Researcher: The target is a bacterial phosphotyrosine protein phosphatase I domain-containing protein.

Target sequence: MKKILFVCTGNSCRSPMAEGLLEKMFEEKGIQNIEVFSAGINPVPGEPPARDAIEVLRREGVDISNHRGAYITYDLISQADLILVMGKTHKEKILAMGPQVKGRIFLLREFAGDWTEDENLDITDPIGQPISVYEKCLLEIKNALKKALPKIIEMVEEPDGNSNRK

Starting nanobody, numbered sequentially along the chain: QVQLVETGGGSVQAGDSLTLSCAASERIEDLQIIGWYRQVPGKEREPVAALYVGFSLGNYADSVEGRFTISRDNAKNTMYLRMSSLKPEDTAVYYCAAGDATESGFKFGYWGQGTQVTVSS

Predicted structure:
């Protein structure tokens, strides 16, 4: 069972949207033996996703309304096989929490293949903005996941025999 | 410090294949990312391919997608760029690069000195 963790600040928009979209992509391809999670570095625990995040995902046929905000923990990052964060601040905080994840944590856009090391690869927080900004955020996440999907599938299909993760 | 040395450059005709090699002075599996860039004189260096160490599928510039393949051999401490269906516009100095994660994304902190690839029409 491979575990994929998405991280943003509030765990109320960007990371639950990524979680739901990736789950949908796996369902469409019949991929099993995967768990997808999301968490935040500063969530409101137990709160549902932002209303506009729920709505734009619903238009894609994805229901995230049952998601509840959760704090990132050392146990979560330790158990994840791949950690995809929405911005550089998230990556910095996760590495400070558990430096051993260095080889399996990436900004989502860098993992998707954006090349410019000096450009801002953050996925901007849409909170407090009109629904059109949520739509742009959704599209950015969806496109990045589509580009990342072949590498994610390779990881999920990798045999777990004598894995060095023991 | 990681030292990188490219080999395998040369002159070929359009449609030919060529494989570049890059030997590393440190273990490749201790890096996060490896890659290839190219530069035409008078222009900025541009990305060609990158590979996260731990995965076998690379990322490619649109201009080389489907024609070039990045790979590595950890036992030989060497990364490769297999270039097929070469075009005159692929003529450039090719650099291998390696790096680690930063808070701002990738930082390719280690660079080779480059190898010339010339594709004649």
């Amino acid at each position: 069972m491979k575990k994929i963790l998405f991280v943003c600040t509030g765990n109320s928009c960007r990371s639950p949207m990524a979680e739901g979209l990736l789950e949908k992509m796996f369902e469409e391809k019949g991929i099993q033996n995967i768990e997808v999670f999301s968490a935040g570095i500063n969530p409101v625990p137990g709160e549902p996703p932002a209303r506009d995040a729920i709505e734009v995902l619903r238009r894609e046929g994805v229901d995230i309304s049952n998601h509840r905000g959760a704090y990132i923990t050392y146990d979560l990052i330790s158990q994840a096989d791949l950690i995809l964060v929405m911005g550089k601040t998230h990556k910095e905080k996760i590495l400070a929490m558990g430096p051993q994840v260095k080889g399996r944590i990436f900004l989502l856009r860098e993992f998707a293949g954006d090349w410019t090391e000096d450009e801002n690869l953050d996925i901007t927080d849409p909170i407090g903005q009109p629904i059109s900004v949520y739509e742009k955020c959704l599209l950015e996440i969806k496109n990045a996941l589509k580009k990342a999907l072949p590498k994610i599938i390779e990881m999920v299909e990798e045999p777990d025999g004598n894995s060095n993760r023991k | 410090q990681v030292q990188l040395v490219e080999t395998g450059g040369g002159s070929v005709q359009a449609g030919d294949s060529l494989t570049l090699s890059c030997a590393a002075s440190e273990r490749i599996e201790d890096l996060q990312i490896i890659g290839w860039y190219r530069q035409v004189p008078g222009k900025e260096r541009e990305p060609v391919a990158a590979l996260y160490v731990g995965f076998s599928l690379g990322n490619y510039a649109d201009s080389v997608e489907g024609r070039f393949t990045i790979s590595r051999d950890n036992a030989k401490n060497t990364m490769y760029l297999r270039m097929s269906s070469l075009k005159p516009e692929d003529t450039a100095v090719y650099y291998c690069a390696a790096g680690d994660a930063t808070e701002s994304g990738f930082k390719f902190g280690y660079w080779g000195q480059g190898t010339q690839v010339t594709v004649s029409s």

Modeller: All structures and outcomes here are a model's predictions, unverified by measurement.

Researcher: What happens with binder Gln32 to Glu, Leu57 to Ile and Asp100 to Glu?

Modeller: Gln32 grazes target Lys102, Leu57 contacts target Pro150 and Glu154, and Asp100 forms a salt bridge with Lys102. The mutant is predicted to be neutral, so the starting design remains the parent. Ile57 lies against target Pro150 and Lys151, Glu32 still grazes Lys102, and Glu100 loses the bridge, which may be dispensable.

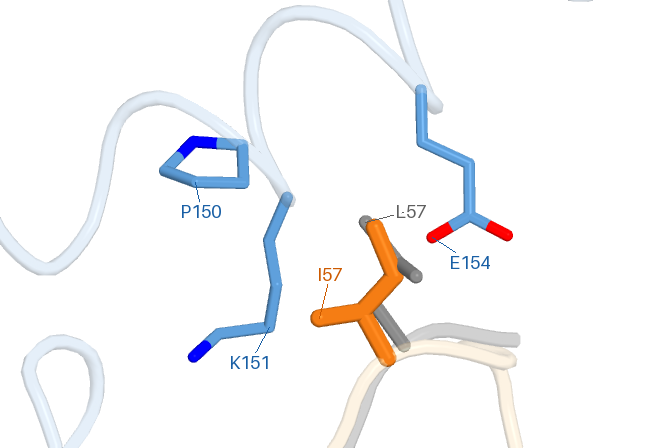
Binder Leu57 to Ile is shown near Pro150, Lys151 and Glu154, with the old side chain gray, the new orange and these target residues blue. Each close-up shows one of several predicted models, with close polar atoms joined by dashes; the text counts only contacts that most of the models share.

Researcher: What about binder Asn59 to Trp and Phe106 to Arg?

Modeller: Asn59 touches target Gly113 and Trp115 and hydrogen-bonds to Lys151, while binder Phe106 contacts target Glu110. The pair is predicted to be severely damaging. No reliable pose emerges; tryptophan may be too bulky for the asparagine's place.

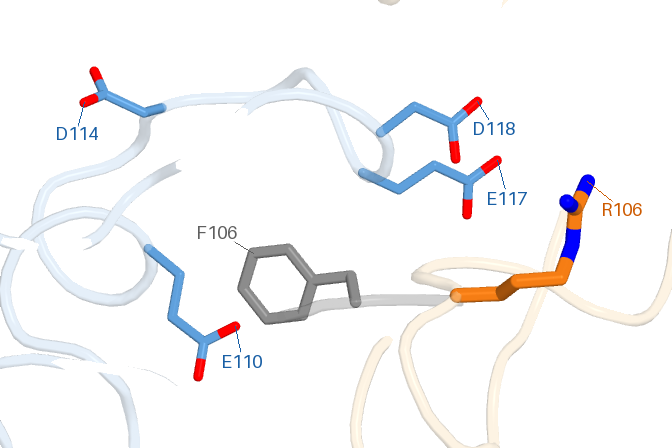
Binder Phe106 to Arg is overlaid on the parent's pose near target Glu110, Asp114 and Asp118.

Researcher: And binder Phe55 to Leu, Ser56 to Pro and Asp100 to Leu?

Modeller: Phe55 rests against target Phe106, Phe111 and Lys151, Ser56 hydrogen-bonds to target Glu154 through backbone and side chain, and Asp100 pairs with target Lys102. This mutant greatly underperforms in silico. Its placement is uncertain, but proline cannot donate hydrogen bonds and may distort CDR2.

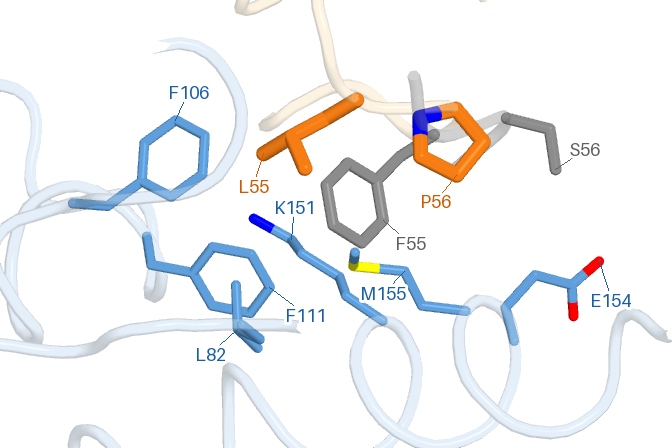
Binder Phe55 to Leu and Ser56 to Pro appear beside target Phe106, Phe111 and Glu154.

Researcher: How do binder Phe55 to Asn and Leu57 to Glu fare?

Modeller: Together the original residues cover target Phe106, Phe111 and Pro150. The substitutions are predicted to destabilize the complex greatly. The pose is unresolved, plausibly because polar groups shed water reluctantly to meet a hydrophobic surface.

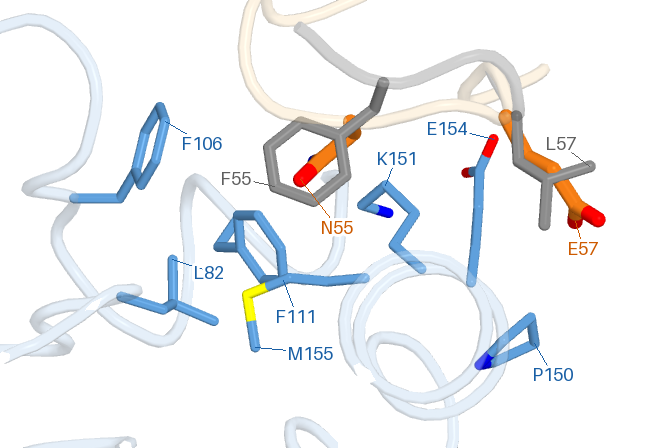
Binder Phe55 to Asn and Leu57 to Glu are overlaid on the parent's pose near target Phe106, Phe111 and Pro150.

Researcher: What of binder Asn59 to Phe, Phe106 to Arg and Phe108 to Arg?

Modeller: Asn59 bonds to target Lys151, binder Phe106 meets target Glu110, and Phe108 has no steady partner. The combination is predicted to be deleterious. Without a dependable pose, losing the asparagine's hydrogen bond is only one possible cause.

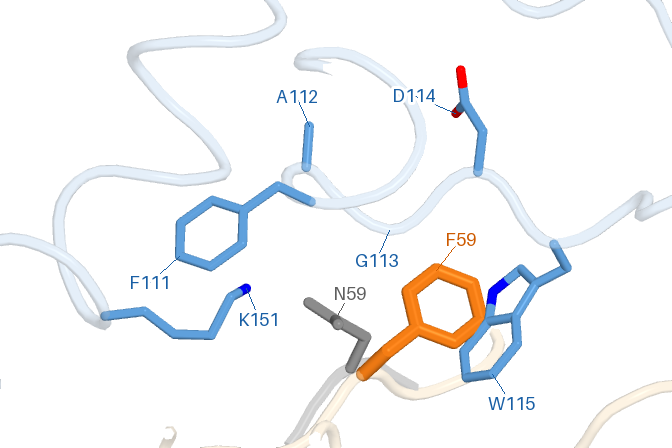
Binder Asn59 to Phe is overlaid on the parent's pose near target Gly113, Trp115 and Lys151.

Researcher: And binder Ser56 to His with Asp100 to Asn?

Modeller: The old residues engage target Glu154 and Lys102, respectively. The mutant is inferior by the score. Its contacts cannot be assigned, though histidine may fit poorly where the small serine sits.

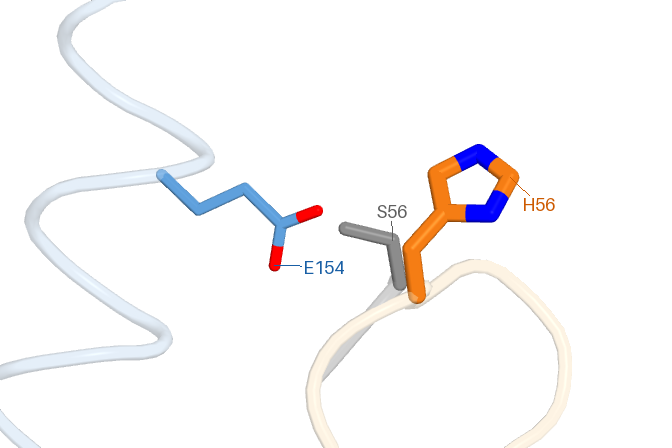
Binder Ser56 to His is shown beside target Glu154.

Researcher: What follows from binder Ser104 to Trp and Phe106 to Asp?

Modeller: In CDR3, Ser104 brushes target Lys88, and Phe106 leans on target Glu110 and bonds to it through the backbone. The pair is predicted to be tolerated, without gain, so the parent stays. Neither new residue holds a contact, but the pose shifts and binder Asp62 gains a backbone hydrogen bond to target Glu117, perhaps compensating.

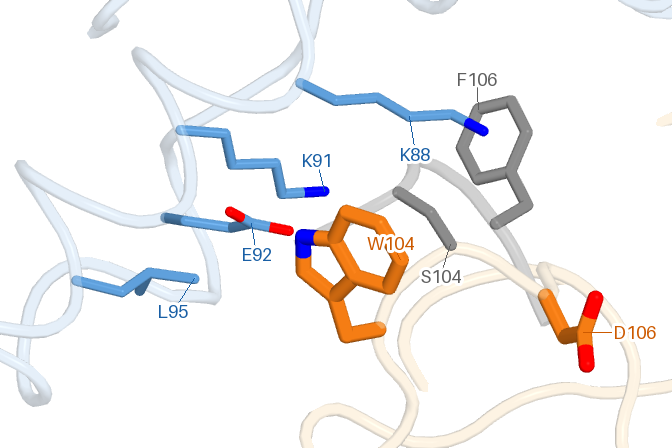
Binder Ser104 to Trp and Phe106 to Asp appear with target Lys88 and Lys91, the parent overlaid on the new pose.

Researcher: How about binder Tyr52 to Phe, Gly99 to Lys and Ser104 to Ile?

Modeller: Tyr52 sits against target Phe106, Glu110 and Phe111 and bonds to Glu110's backbone. Gly99 has no steady contact, and Ser104 only skims target Lys88. The mutant outperforms in silico and becomes the parent.

In a shifted pose, Phe52 loses the hydrogen bond but keeps the packing and adds target Lys151. Lys99 forms a salt bridge with target Glu110, although near the like-charged Lys91, and Ile104 meets target Lys88 and Leu107. Charge pairing and added nonpolar contact may both help, but no substitution is isolated.

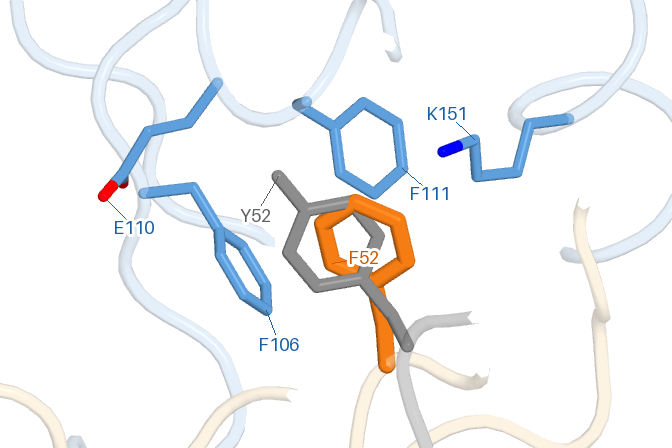
Binder Tyr52 to Phe is shown among target Phe106, Glu110, Phe111 and Lys151.

Researcher: And binder Phe52 to Gln, Phe55 to His and Phe106 to Asp?

Modeller: Phe52 covers both target phenylalanines, Phe55 now touches target Leu82, Phe106 and Met155, and binder Phe106 lies along target Gly113 to Trp115. The result is far inferior by the score. No trustworthy pose remains, probably because so much hydrophobic surface turns polar.

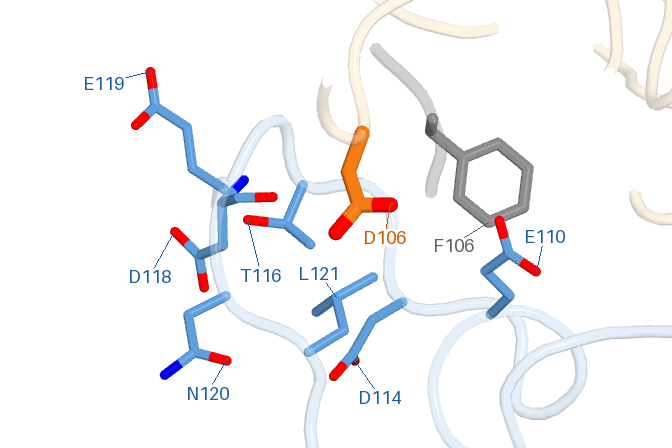
Binder Phe106 to Asp is overlaid on the parent's pose near target Glu110, Asp114 and Glu119.

Researcher: What do binder Ala50 to Thr and Phe106 to Leu do?

Modeller: Both old residues touch target Trp115. The pair is predicted to be deleterious. Thr50 keeps that contact, but Leu106 moves to target Leu107, Asn120 and Leu121, and binder Gly105 loses its backbone bond to target Glu110. This CDR3 rearrangement may be the cost.

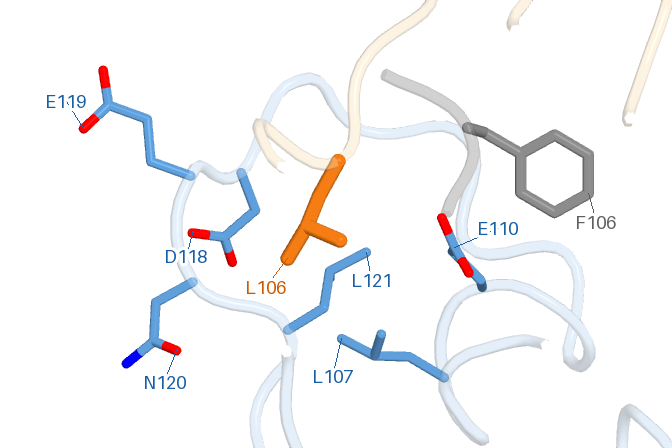
Binder Phe106 to Leu appears near target Leu107, Asn120 and Leu121, the parent overlaid on the new pose.

Researcher: What about binder Gln32 to Glu with Phe55 to Leu?

Modeller: In CDR1, Gln32 hydrogen-bonds to target Lys91 and the backbones of Lys102 and Ile105. Phe55 contacts target Leu82, Phe106 and Met155. The pair is predicted to be beneficial and is carried forward.

Glu32 forms a salt bridge with Lys91, despite nearing the acidic target Glu110. Leu55 settles against target Arg104, Phe106 and Phe111, while binder Leu57 gains target Phe111 and Met155. Either the bridge or the hydrophobic repacking could be responsible.

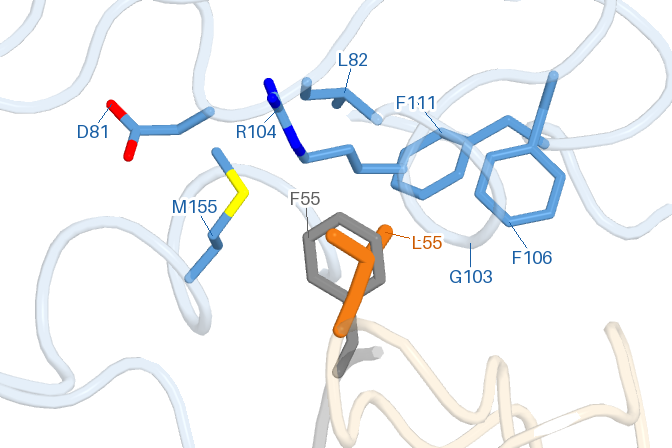
Binder Phe55 to Leu is shown among target Arg104, Phe106 and Phe111.

Researcher: And binder Gly54 to Ala, Asn59 to Phe and Phe106 to His?

Modeller: Gly54 grazes target Gly103, Asn59 bonds to target Lys151 and Gly113's backbone, and binder Phe106 rests on target Gly113 and Trp115. This mutant underperforms in silico. Ala54 meets Gly103, Phe59 packs without those hydrogen bonds, and His106 turns to target Asp118, Glu119 and Leu121. The lost bonds may matter, since every mutant with an aromatic residue at 59 falls behind, though always with other substitutions.

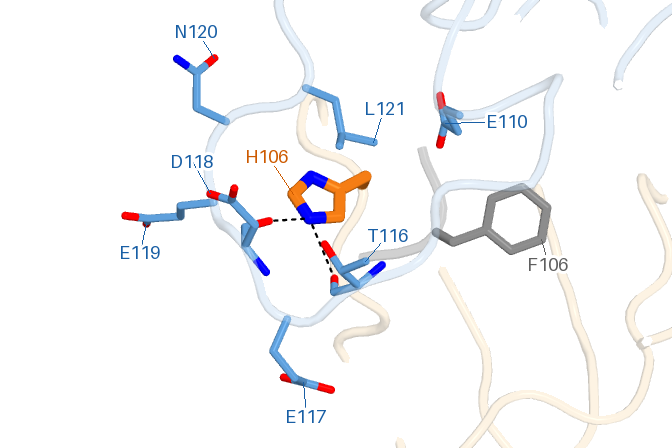
Binder Phe106 to His appears near target Asp118, Glu119 and Leu121, the parent overlaid on the new pose.

Researcher: How do binder Leu31 to Phe, Glu32 to Gln and Ile104 to Thr compare?

Modeller: Leu31 lacks a steady partner, Glu32 pairs with target Lys91, and Ile104 touches target Lys88, Leu107 and Leu121. The set is predicted to be neutral and is not kept. Phe31 stays free, Gln32 recovers its earlier hydrogen bonds, and Thr104 retains Lys88 and Leu107. Those bonds, plus a bridge from binder Asp30 to target Lys102, may offset the lost charge pair.

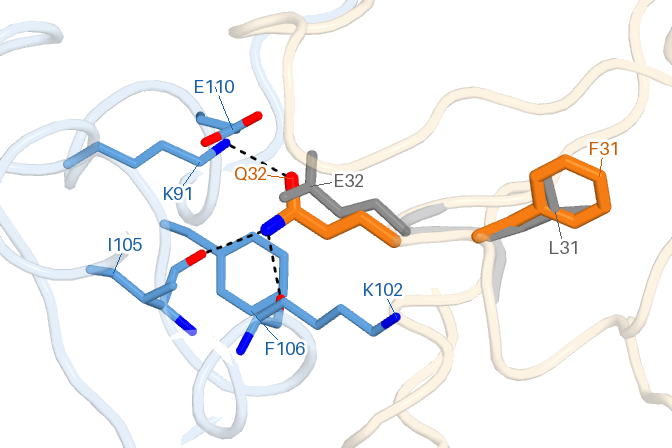
Binder Glu32 to Gln and Leu31 to Phe are shown with target Lys91, Lys102 and Ile105.

Researcher: What of binder Ser56 to Val, Leu57 to Ala and Gly105 to Ser?

Modeller: Ser56 now has no steady contact, Leu57 spans target Phe111, Lys151, Glu154 and Met155, and Gly105's backbone bonds to target Glu110. The mutant is predicted to be highly damaging. It cannot be placed reliably; alanine may leave a hydrophobic gap, and serine may restrict CDR3.

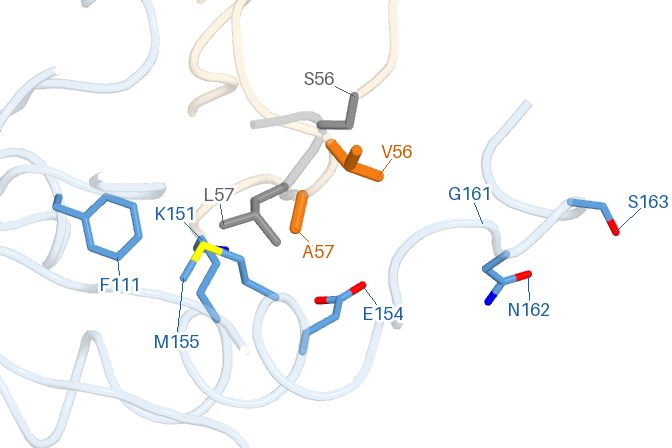
Binder Leu57 to Ala and Ser56 to Val appear with target Phe111, Glu154 and Met155.

Researcher: And binder Leu57 to Ile with Ile104 to Val?

Modeller: Leu57 covers that same patch, and Ile104 meets target Lys88, Leu107 and Leu121. The pair is predicted to be advantageous and is kept. Val104 preserves those partners, Ile57 retains only target Lys151 and Met155, and binder Asn59 gains packing against target Gly113. These contacts do not clearly explain the gain.

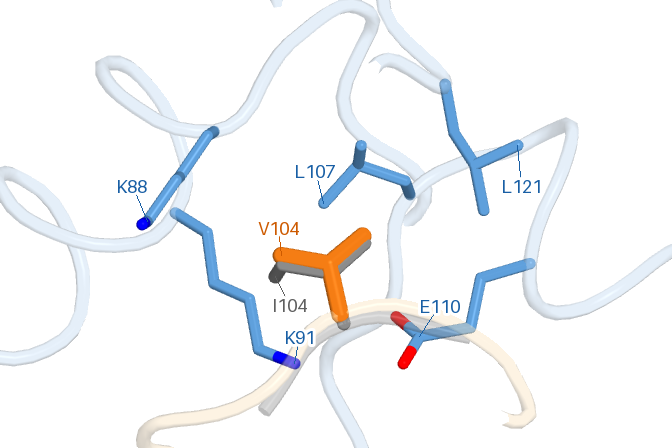
Binder Ile104 to Val is shown beside target Lys88, Leu107 and Leu121.

Researcher: Which design is best overall?

Modeller: That mutant, which is far superior to the start by the score. It carries Gln32 to Glu, Tyr52 to Phe, Phe55 to Leu, Leu57 to Ile, Gly99 to Lys and Ser104 to Val.

Final sequence: QVQLVETGGGSVQAGDSLTLSCAASERIEDLEIIGWYRQVPGKEREPVAALFVGLSIGNYADSVEGRFTISRDNAKNTMYLRMSSLKPEDTAVYYCAAKDATEVGFKFGYWGQGTQVTVSS

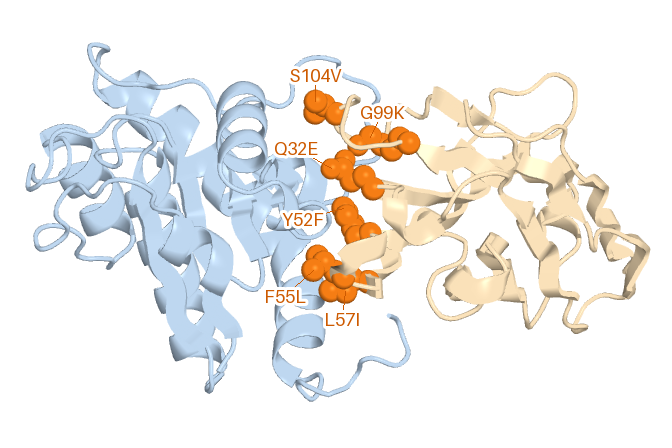
The final complex shows the target in pale blue and the binder in pale orange, with side chains changed from the start as orange spheres.

Researcher: What does this target want from a binder?

Modeller: The predictions favor hydrophobic side chains at binder positions 52, 55 and 57, covering target Phe106, Phe111, Lys151 and Met155. Binder Pro47, Ala50, Asn59 and Phe106 surround target Trp115, with the compact asparagine also supplying hydrogen bonds nearby. A modest aliphatic residue at 104 suits target Lys88, Leu107 and Leu121. Binder Lys99 and Gly105's backbone engage target Glu110, while Glu or Gln at 32 serves target Lys91.

They disfavor making the hydrophobic CDR2 positions polar, along with alanine at 57, proline at 56, aromatics at 59 and arginine at 106. Because every mutant combines substitutions, each preference remains an inference.